# Fitting a nanobody to Anaerococcus phosphoserine phosphatase

This site on Anaerococcus phosphoserine phosphatase mixes hydrophobic side chains with charged groups and exposed backbone. A binder must cover the greasy parts while compensating any polar group it strips of water.

Target sequence: MQKNKAAFFDIDGTLFRNSLLIEHYFLMTKDGILDKENWEKNVKPLYQKYQDRKGPYEDYLDKASLLYQKNLKGIDKKTINIYAKKVIENNQSKIYRVTKNALEYHKKMGYKIFVISGSPDFLVRDFAKIYGADHTIATKYIFDDKDKFTGKILPMWDSKNKKKSIDFLTEKYNIDLENSHAYGDTNGDFSMFEKVGNAHAINPSYELIERLYNNKKLREKTKIHVERKDVNYTFLLSDLNVDFHQF

Starting nanobody (VHH): EVQLVESGGGLVKPGGSLRLSCAASGFTFSNYEMAWFRQAPGKEREFVSAIDVNGDTEYARSVKGRFTISRDNAKNSLYLQMNSLRAEDTAVYYCAAKFPGDTDTTMDGYDYWGQGTLVTVSS

Structure prediction before any mutation:
Amino acid sequence: MQKNKAAFFDIDGTLFRNSLLIEHYFLMTKDGILDKENWEKNVKPLYQKYQDRKGPYEDYLDKASLLYQKNLKGIDKKTINIYAKKVIENNQSKIYRVTKNALEYHKKMGYKIFVISGSPDFLVRDFAKIYGADHTIATKYIFDDKDKFTGKILPMWDSKNKKKSIDFLTEKYNIDLENSHAYGDTNGDFSMFEKVGNAHAINPSYELIERLYNNKKLREKTKIHVERKDVNYTFLLSDLNVDFHQF
Amino acid sequence: EVQLVESGGGLVKPGGSLRLSCAASGFTFSNYEMAWFRQAPGKEREFVSAIDVNGDTEYARSVKGRFTISRDNAKNSLYLQMNSLRAEDTAVYYCAAKFPGDTDTTMDGYDYWGQGTLVTVSS
């Protein structure tokens, strides 16, 4: 009985150099679909705090995502999709080369390519098609019978839900996890790293690297990729001294 | 082995009621969105109703107010209560399961299907 090998990819901060959700939020706000004053008062300061290195990345993303979800409530599906298409068109080249190259290599070698992302399904669907993913799972945004966003979601950003997705894909595609790979950047990706034989952290967040560093097994097997504009550094996590900034 | 087995179909007069059941096995039922589809003779299979992992429901316009979907995670069972039945409700009714967050929004995004149960609404 021959099993398939797979490569599991997050999108935001892993393949895509930013957050698809944040780009969508910004564009809809800029064009007056979403409230500009709310963005200036509540979203922009979160971004500035992160930019000033006064708070961790995941705190910014978590809070911005909650504001997005709240402010998107009641917006029609057609408008959301028009802006999602624009976000993809404007940003599809803003990728990490190390991750794109890994994806293309795995595809060439016959691996199944899976995307598991915490970003909205209407963004992830079109972004993932660019890369020919065999199966894509994302945060589901729930619309009512009038095609308005209800404010309700089925999240895919946390480790528990990402674990469920890996288990589903493993059974459906008969995956050999020990000879498979996972690529991620944030704490929600931790369960993917636990499940696969080959873990790859891409510019990892504070929360992810702290958790990996303090887990002996994952510390010994995880590769860290740090991509600059013109060079990529690759390390074994076990070879690093990690200094955590206090906030 | 995954199985979805529908039951409760039959012949009923217009204005009558039927309750369909779908017994699920071979997967973790509570992790899946569940749905009913139907296919009338000579027509394409069409969406009837869905219930997500949190119990939130969706209905096709043609059945809203007349049909009620429900699930019992302890019994691994999905139900469809059909009231005020009409001749146009005559179809084979199918139970289906979808992993939540699968971005394929077509019927191809449903991972598991039952064999169907026939509902005939006739004088």

Numbering runs sequentially along each chain, not by an antibody scheme. However plausible they look, all structures and binding effects here are computed, not measured. Each variant is made from and compared with the baseline, the best design so far.

## Y32I and G101W

The binder's Tyr32, in CDR1, rests against target Phe168, while Gly101, in CDR3, shares a backbone hydrogen bond with target Ala138. Do Y32I and G101W together compromise recognition?

Result: No, predicted recognition is essentially unaffected, and the baseline stays. Ile32 loses steady contact. Trp101 keeps the backbone bond, touches target Ile137, Leu154, Met156 and Asn161, and hydrogen-bonds to the backbone of Leu154 and Pro155. Gain and loss may cancel.

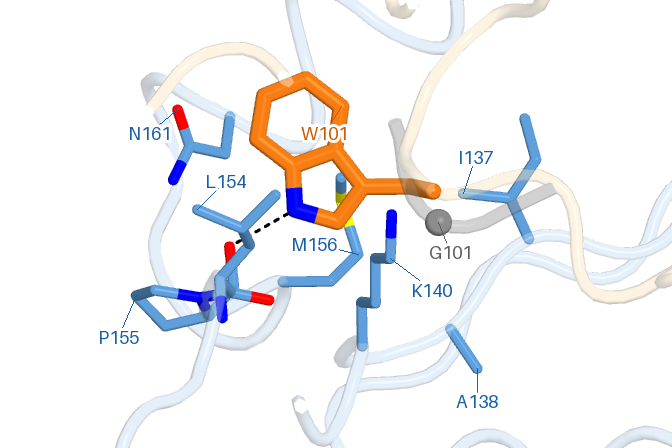
G101W, old side chain gray and new orange, with target residues including Ala138 and Leu154 in blue. Dashes in these pictures mark polar contacts in a single prediction; some don't hold up in repeat predictions, and the text doesn't count them.

## G101R

Binder Gly101 meets target Ala138 through backbone alone. Does G101R, adding a long cationic side chain, leave binding unchanged?

Result: No, predicted binding drops sharply, and no reliable pose emerges. Charge may be unwelcome beside the target's hydrophobic Ile137 and Leu154.

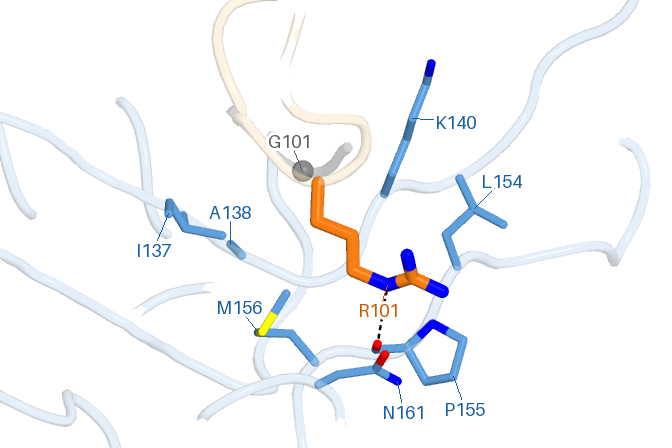
G101R with target Ile137, Ala138 and Leu154.

## G101S

Serine adds a small polar side chain where that glycine pairs with target Ala138. What happens to affinity with G101S?

Result: Predicted affinity falls steeply, and the binder cannot be placed with confidence. Since the tryptophan variant holds up, bulk alone is an unlikely cause. Perhaps any side chain disturbs this loop, and only extensive packing repays the cost.

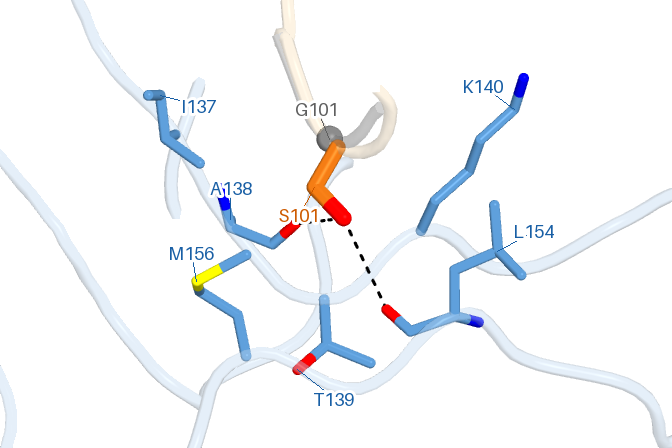
G101S with target Ala138, Thr139 and Lys140.

## F99L

The binder's Phe99, in CDR3, nestles among target Ile137, Lys164, Ser165 and Phe168. Does F99L compromise recognition?

Result: Yes, predicted recognition is badly compromised, leaving no dependable pose. Leucine is hydrophobic too, so the ring's broad, flat surface probably matters.

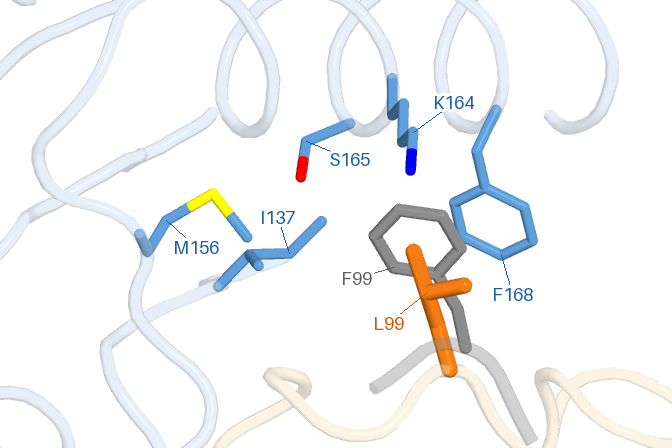
F99L with target Ile137, Lys164 and Phe168.

## F99P

Proline replaces the same binder ring, which spans target Ile137 and Phe168. Does F99P leave binding unchanged?

Result: No, computed binding goes far down. There is no trustworthy pose to inspect, but proline offers less surface and may distort the loop.

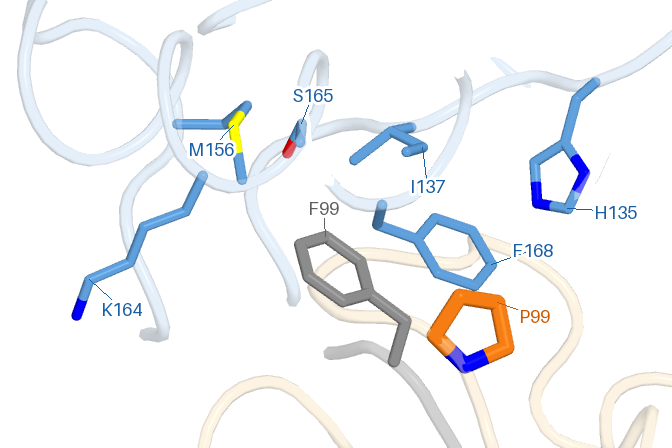
F99P with target Ile137, Ser165 and Phe168.

## P100W

Next along CDR3, Pro100 only grazes target Ile137, Leu154 and Met156. What happens to affinity when P100W is introduced?

Result: Predicted affinity rises, and P100W joins the baseline. Trp100 lies against target Leu154, Pro155, Met156 and Asn161, probably covering hydrophobic surface that proline leaves exposed. Elsewhere, binder Asp52 gains a salt bridge to target Lys140, and binder Asn54 and Thr103 reach target Leu154 and Ile137, respectively. Binder Asn31 loosens its contact with target Lys164.

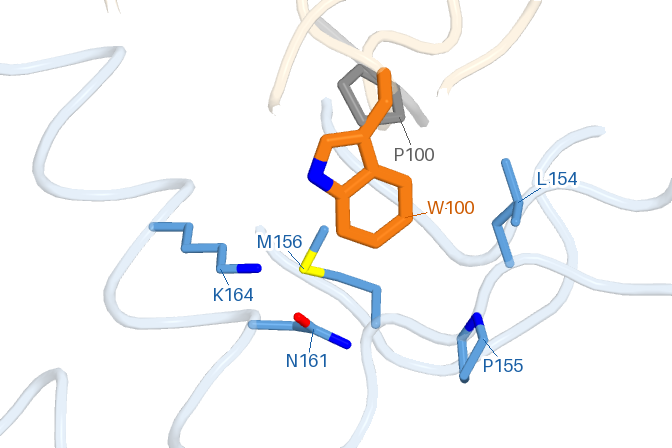
P100W with target Leu154, Pro155, Met156 and Asn161.

## N31D

In CDR1, Asn31 now just brushes target Lys164. Does N31D compromise recognition?

Result: No, modelled recognition is about the same, and the baseline keeps asparagine. Asp31 contacts Lys164 and forms a salt bridge, whose benefit may be offset by the cost of shedding water.

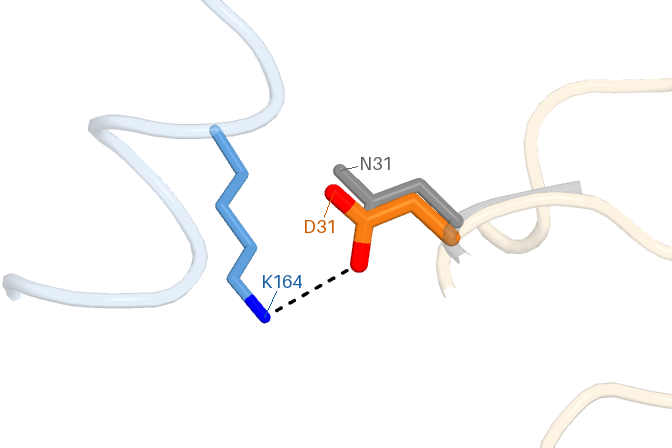
N31D with target Lys164.

## F99P beside Trp100

Binder Phe99 still touches target Ile137, Lys164, Ser165 and Phe168, now with a tryptophan neighbor. Does F99P leave binding unchanged here?

Result: No, predicted binding plunges, with no credible pose. Trp100 apparently cannot stand in for the missing ring.

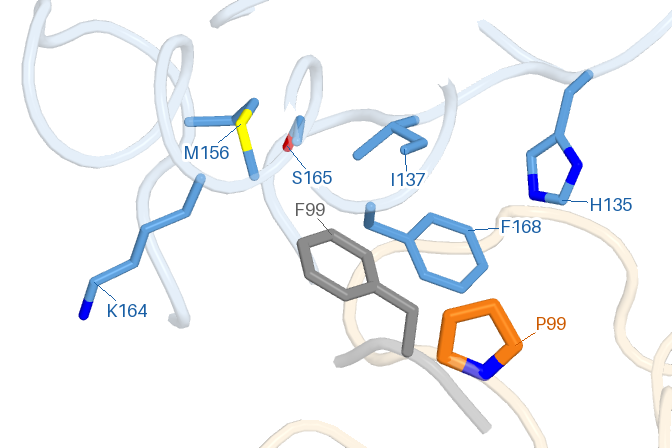
F99P with target Ile137, Lys164 and Phe168.

## G101D

Binder Gly101 retains its backbone bond to target Ala138. What happens to affinity when G101D adds a negative charge?

Result: Expected affinity falls a long way, and the pose is uncertain. Like serine and arginine, aspartate may unsettle the loop without enough packing in return.

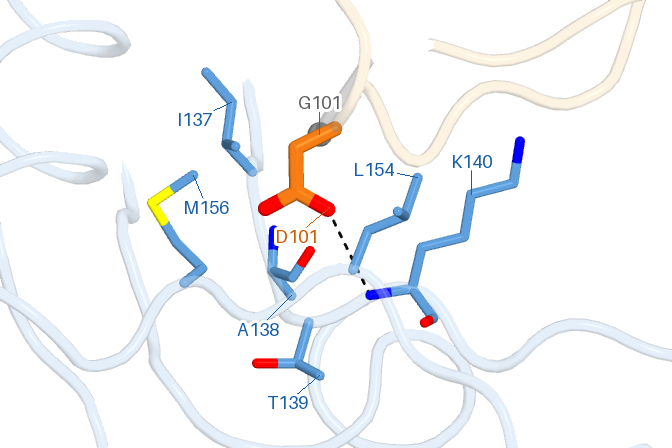
G101D with target Ile137, Ala138 and Lys140.

## N54Y

The binder's Asn54, in CDR2, leans on target Leu154. Does N54Y compromise recognition?

Result: Yes, predicted recognition suffers severely. Tyr54 still touches Leu154, while binder Asp52 loses its salt bridge to target Lys140. These contacts hardly explain so large a drop.

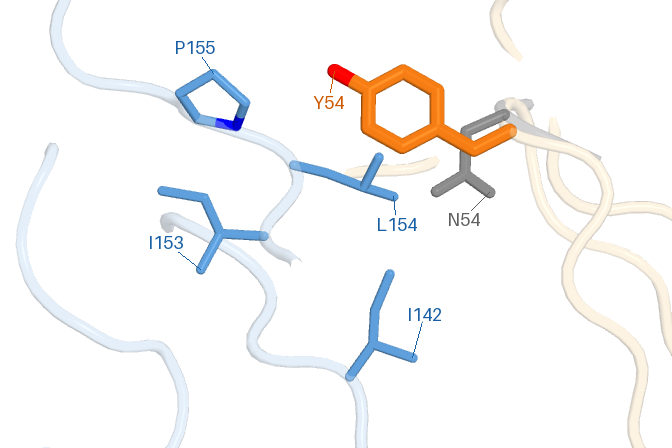
N54Y with target Ile142 and Leu154.

## E58N and D102T

Glu58, in CDR2, has no lasting target contact, while Asp102, in CDR3, touches and hydrogen-bonds to target His135. Do E58N and D102T leave binding unchanged?

Result: No, predicted binding goes up, and both replacements enter the baseline. Thr102 keeps both His135 interactions, and Asn58 finds no steady partner in this variant. Removing two negative charges may help, but the contacts show no cause, and neither replacement can be credited alone.

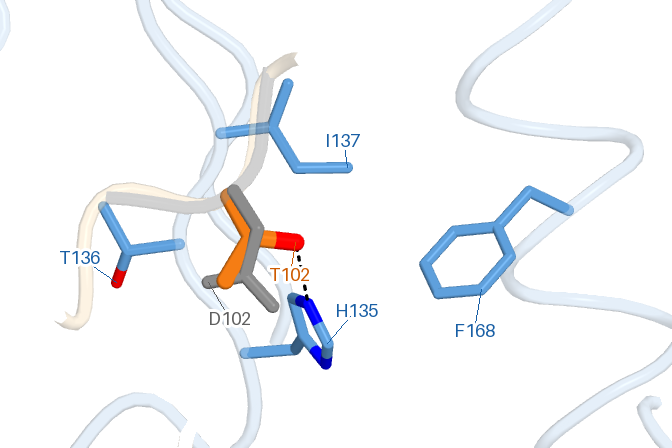
D102T with target His135, Thr136 and Ile137.

## T103L

In CDR3, Thr103 fits against target Asp121, Arg125, Thr136, Ile137 and Ala138. Its backbone hydrogen-bonds to Arg125 and Thr136, and its hydroxyl to the Thr136 backbone. What happens to affinity with T103L?

Result: Predicted affinity falls. Leu103 reaches target Val124 but leaves Ile137 and Ala138, and of its hydrogen bonds only the backbone pairing with Thr136 survives. This spot seems to suit a compact side chain with a hydroxyl.

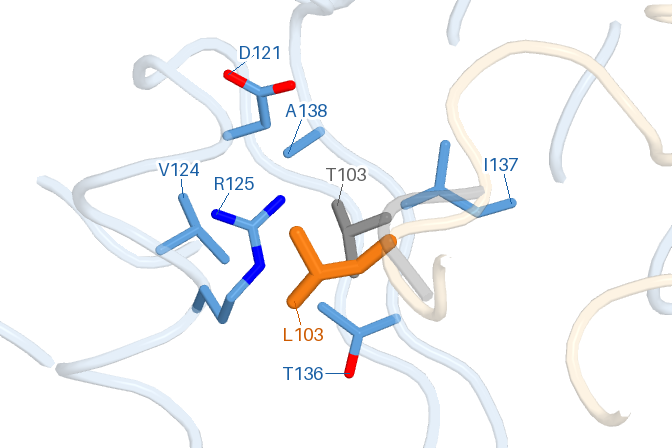
T103L with target Val124, Arg125 and Thr136.

## F99M and D111E

Binder Phe99 sits among target Ile137, Lys164, Ser165 and Phe168. Asp111, also in CDR3, touches target Phe168 and forms a salt bridge with Lys172. Do F99M and D111E compromise recognition?

Result: Yes, computed recognition is greatly weakened. Met99 retains only Phe168, and Glu111 touches both its partners but loses the salt bridge. Either replacement could be responsible, though the drop fits the earlier losses of the ring.

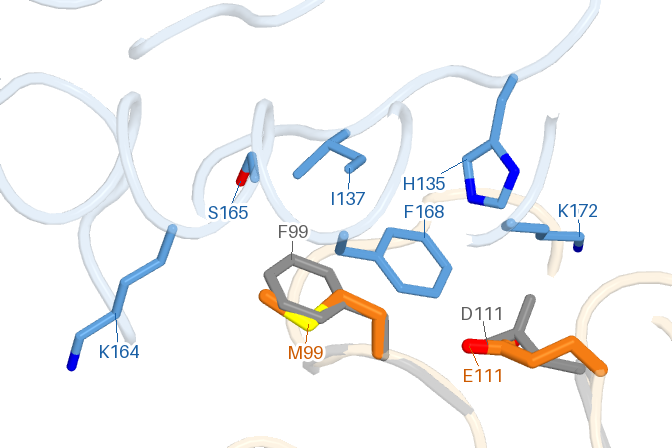
F99M and D111E with target Ile137, Phe168 and Lys172.

## V53I and F99W

Val53, in CDR2, contacts target Leu154, while binder Phe99 occupies its patch beside target Phe168. Do V53I and F99W leave binding unchanged?

Result: Yes, predicted binding is roughly unchanged, and neither is carried forward. Ile53 keeps its contact, and Trp99 preserves all four of phenylalanine's partners while adding a hydrogen bond to target Ser165. Another aromatic ring appears acceptable, at least in this pairing.

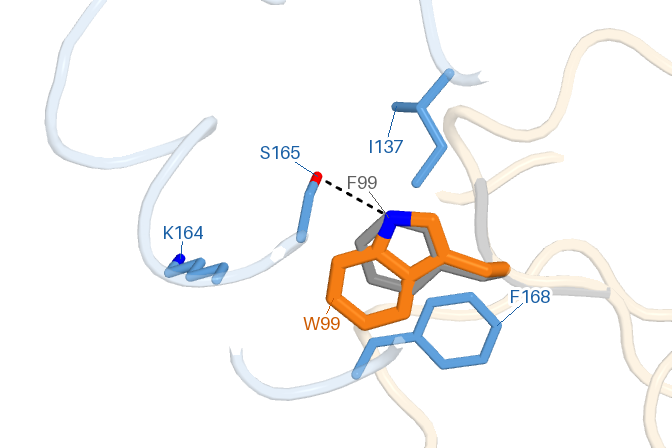
F99W with target Ile137, Lys164, Ser165 and Phe168.

## D52L

In CDR2, Asp52 lies against target Lys140 and forms a salt bridge with it. What happens to affinity when D52L is introduced?

Result: Predicted affinity rises, and D52L enters the baseline. Leu52 gives up the bridge but contacts both Lys140 and target Ile142, and the binder's framework Lys64 settles against target Asp145. Leucine probably suits isoleucine and lysine's hydrocarbon stem, while binder Glu33 still pairs with the Lys140 charge.

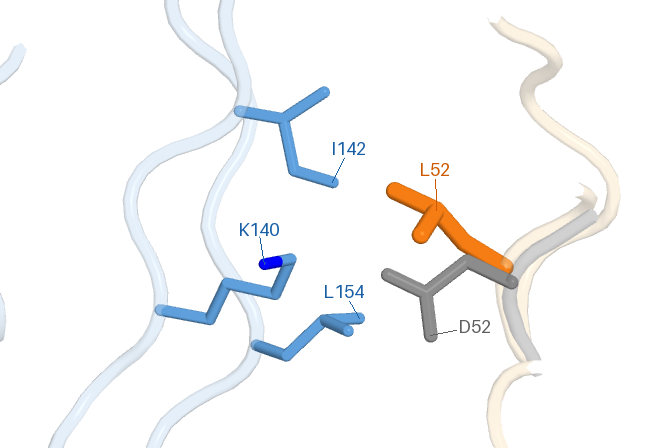
D52L with target Lys140, Ile142 and Leu154.

## G101D beside Thr102

In this baseline too, binder Gly101 bonds to the backbone of target Ala138. Does G101D compromise recognition here?

Result: Yes, predicted recognition is far poorer. The Asp101 backbone bonds to target Lys140 instead, and binder Thr102 loses target His135, suggesting that the loop shifts out of place.

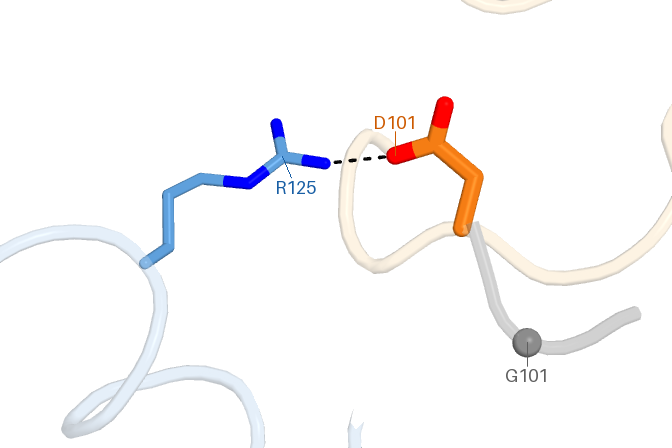
G101D with target Arg125, the old binder laid onto the new pose.

## What this target wants

The best design carries D52L, E58N, P100W and D102T, and is predicted to bind far better than the start.

Final sequence: EVQLVESGGGLVKPGGSLRLSCAASGFTFSNYEMAWFRQAPGKEREFVSAILVNGDTNYARSVKGRFTISRDNAKNSLYLQMNSLRAEDTAVYYCAAKFWGTTDTTMDGYDYWGQGTLVTVSS

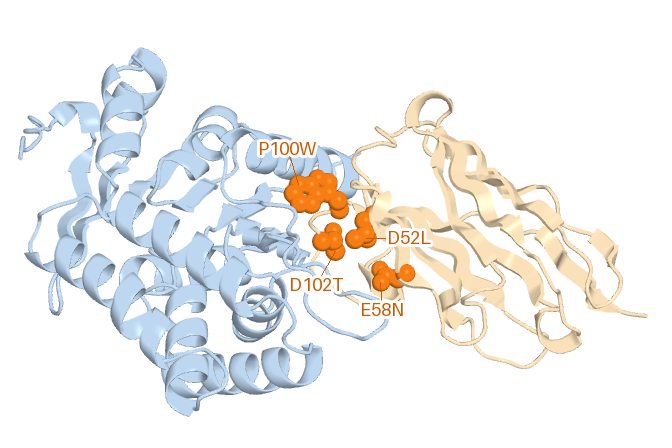
The final complex, target pale blue and binder pale orange, with side chains that differ from the start as orange spheres.

The predictions favor an interface built around CDR3: an aromatic ring at 99 against target Ile137 and Phe168, and tryptophan at 100 over target Leu154 through Met156. Glycine at 101 and threonines at 102 and 103 hydrogen-bond along the target strand from His135 to Ala138.

In CDR2, they favor leucine at 52, with Val53 and Asn54 against target Leu154. In the final model, binder Asn58 also hydrogen-bonds to target Asp145 and the Phe143 backbone. Binder Glu33, Asp56, Lys64 and Asp111 form salt bridges with target Lys140, Lys152, Asp145 and Lys172, respectively.

The predictions disfavor nonaromatic residues at 99, polar or charged side chains at 101, leucine at 103 and tyrosine at 54. They also suggest that an extra salt bridge need not strengthen binding.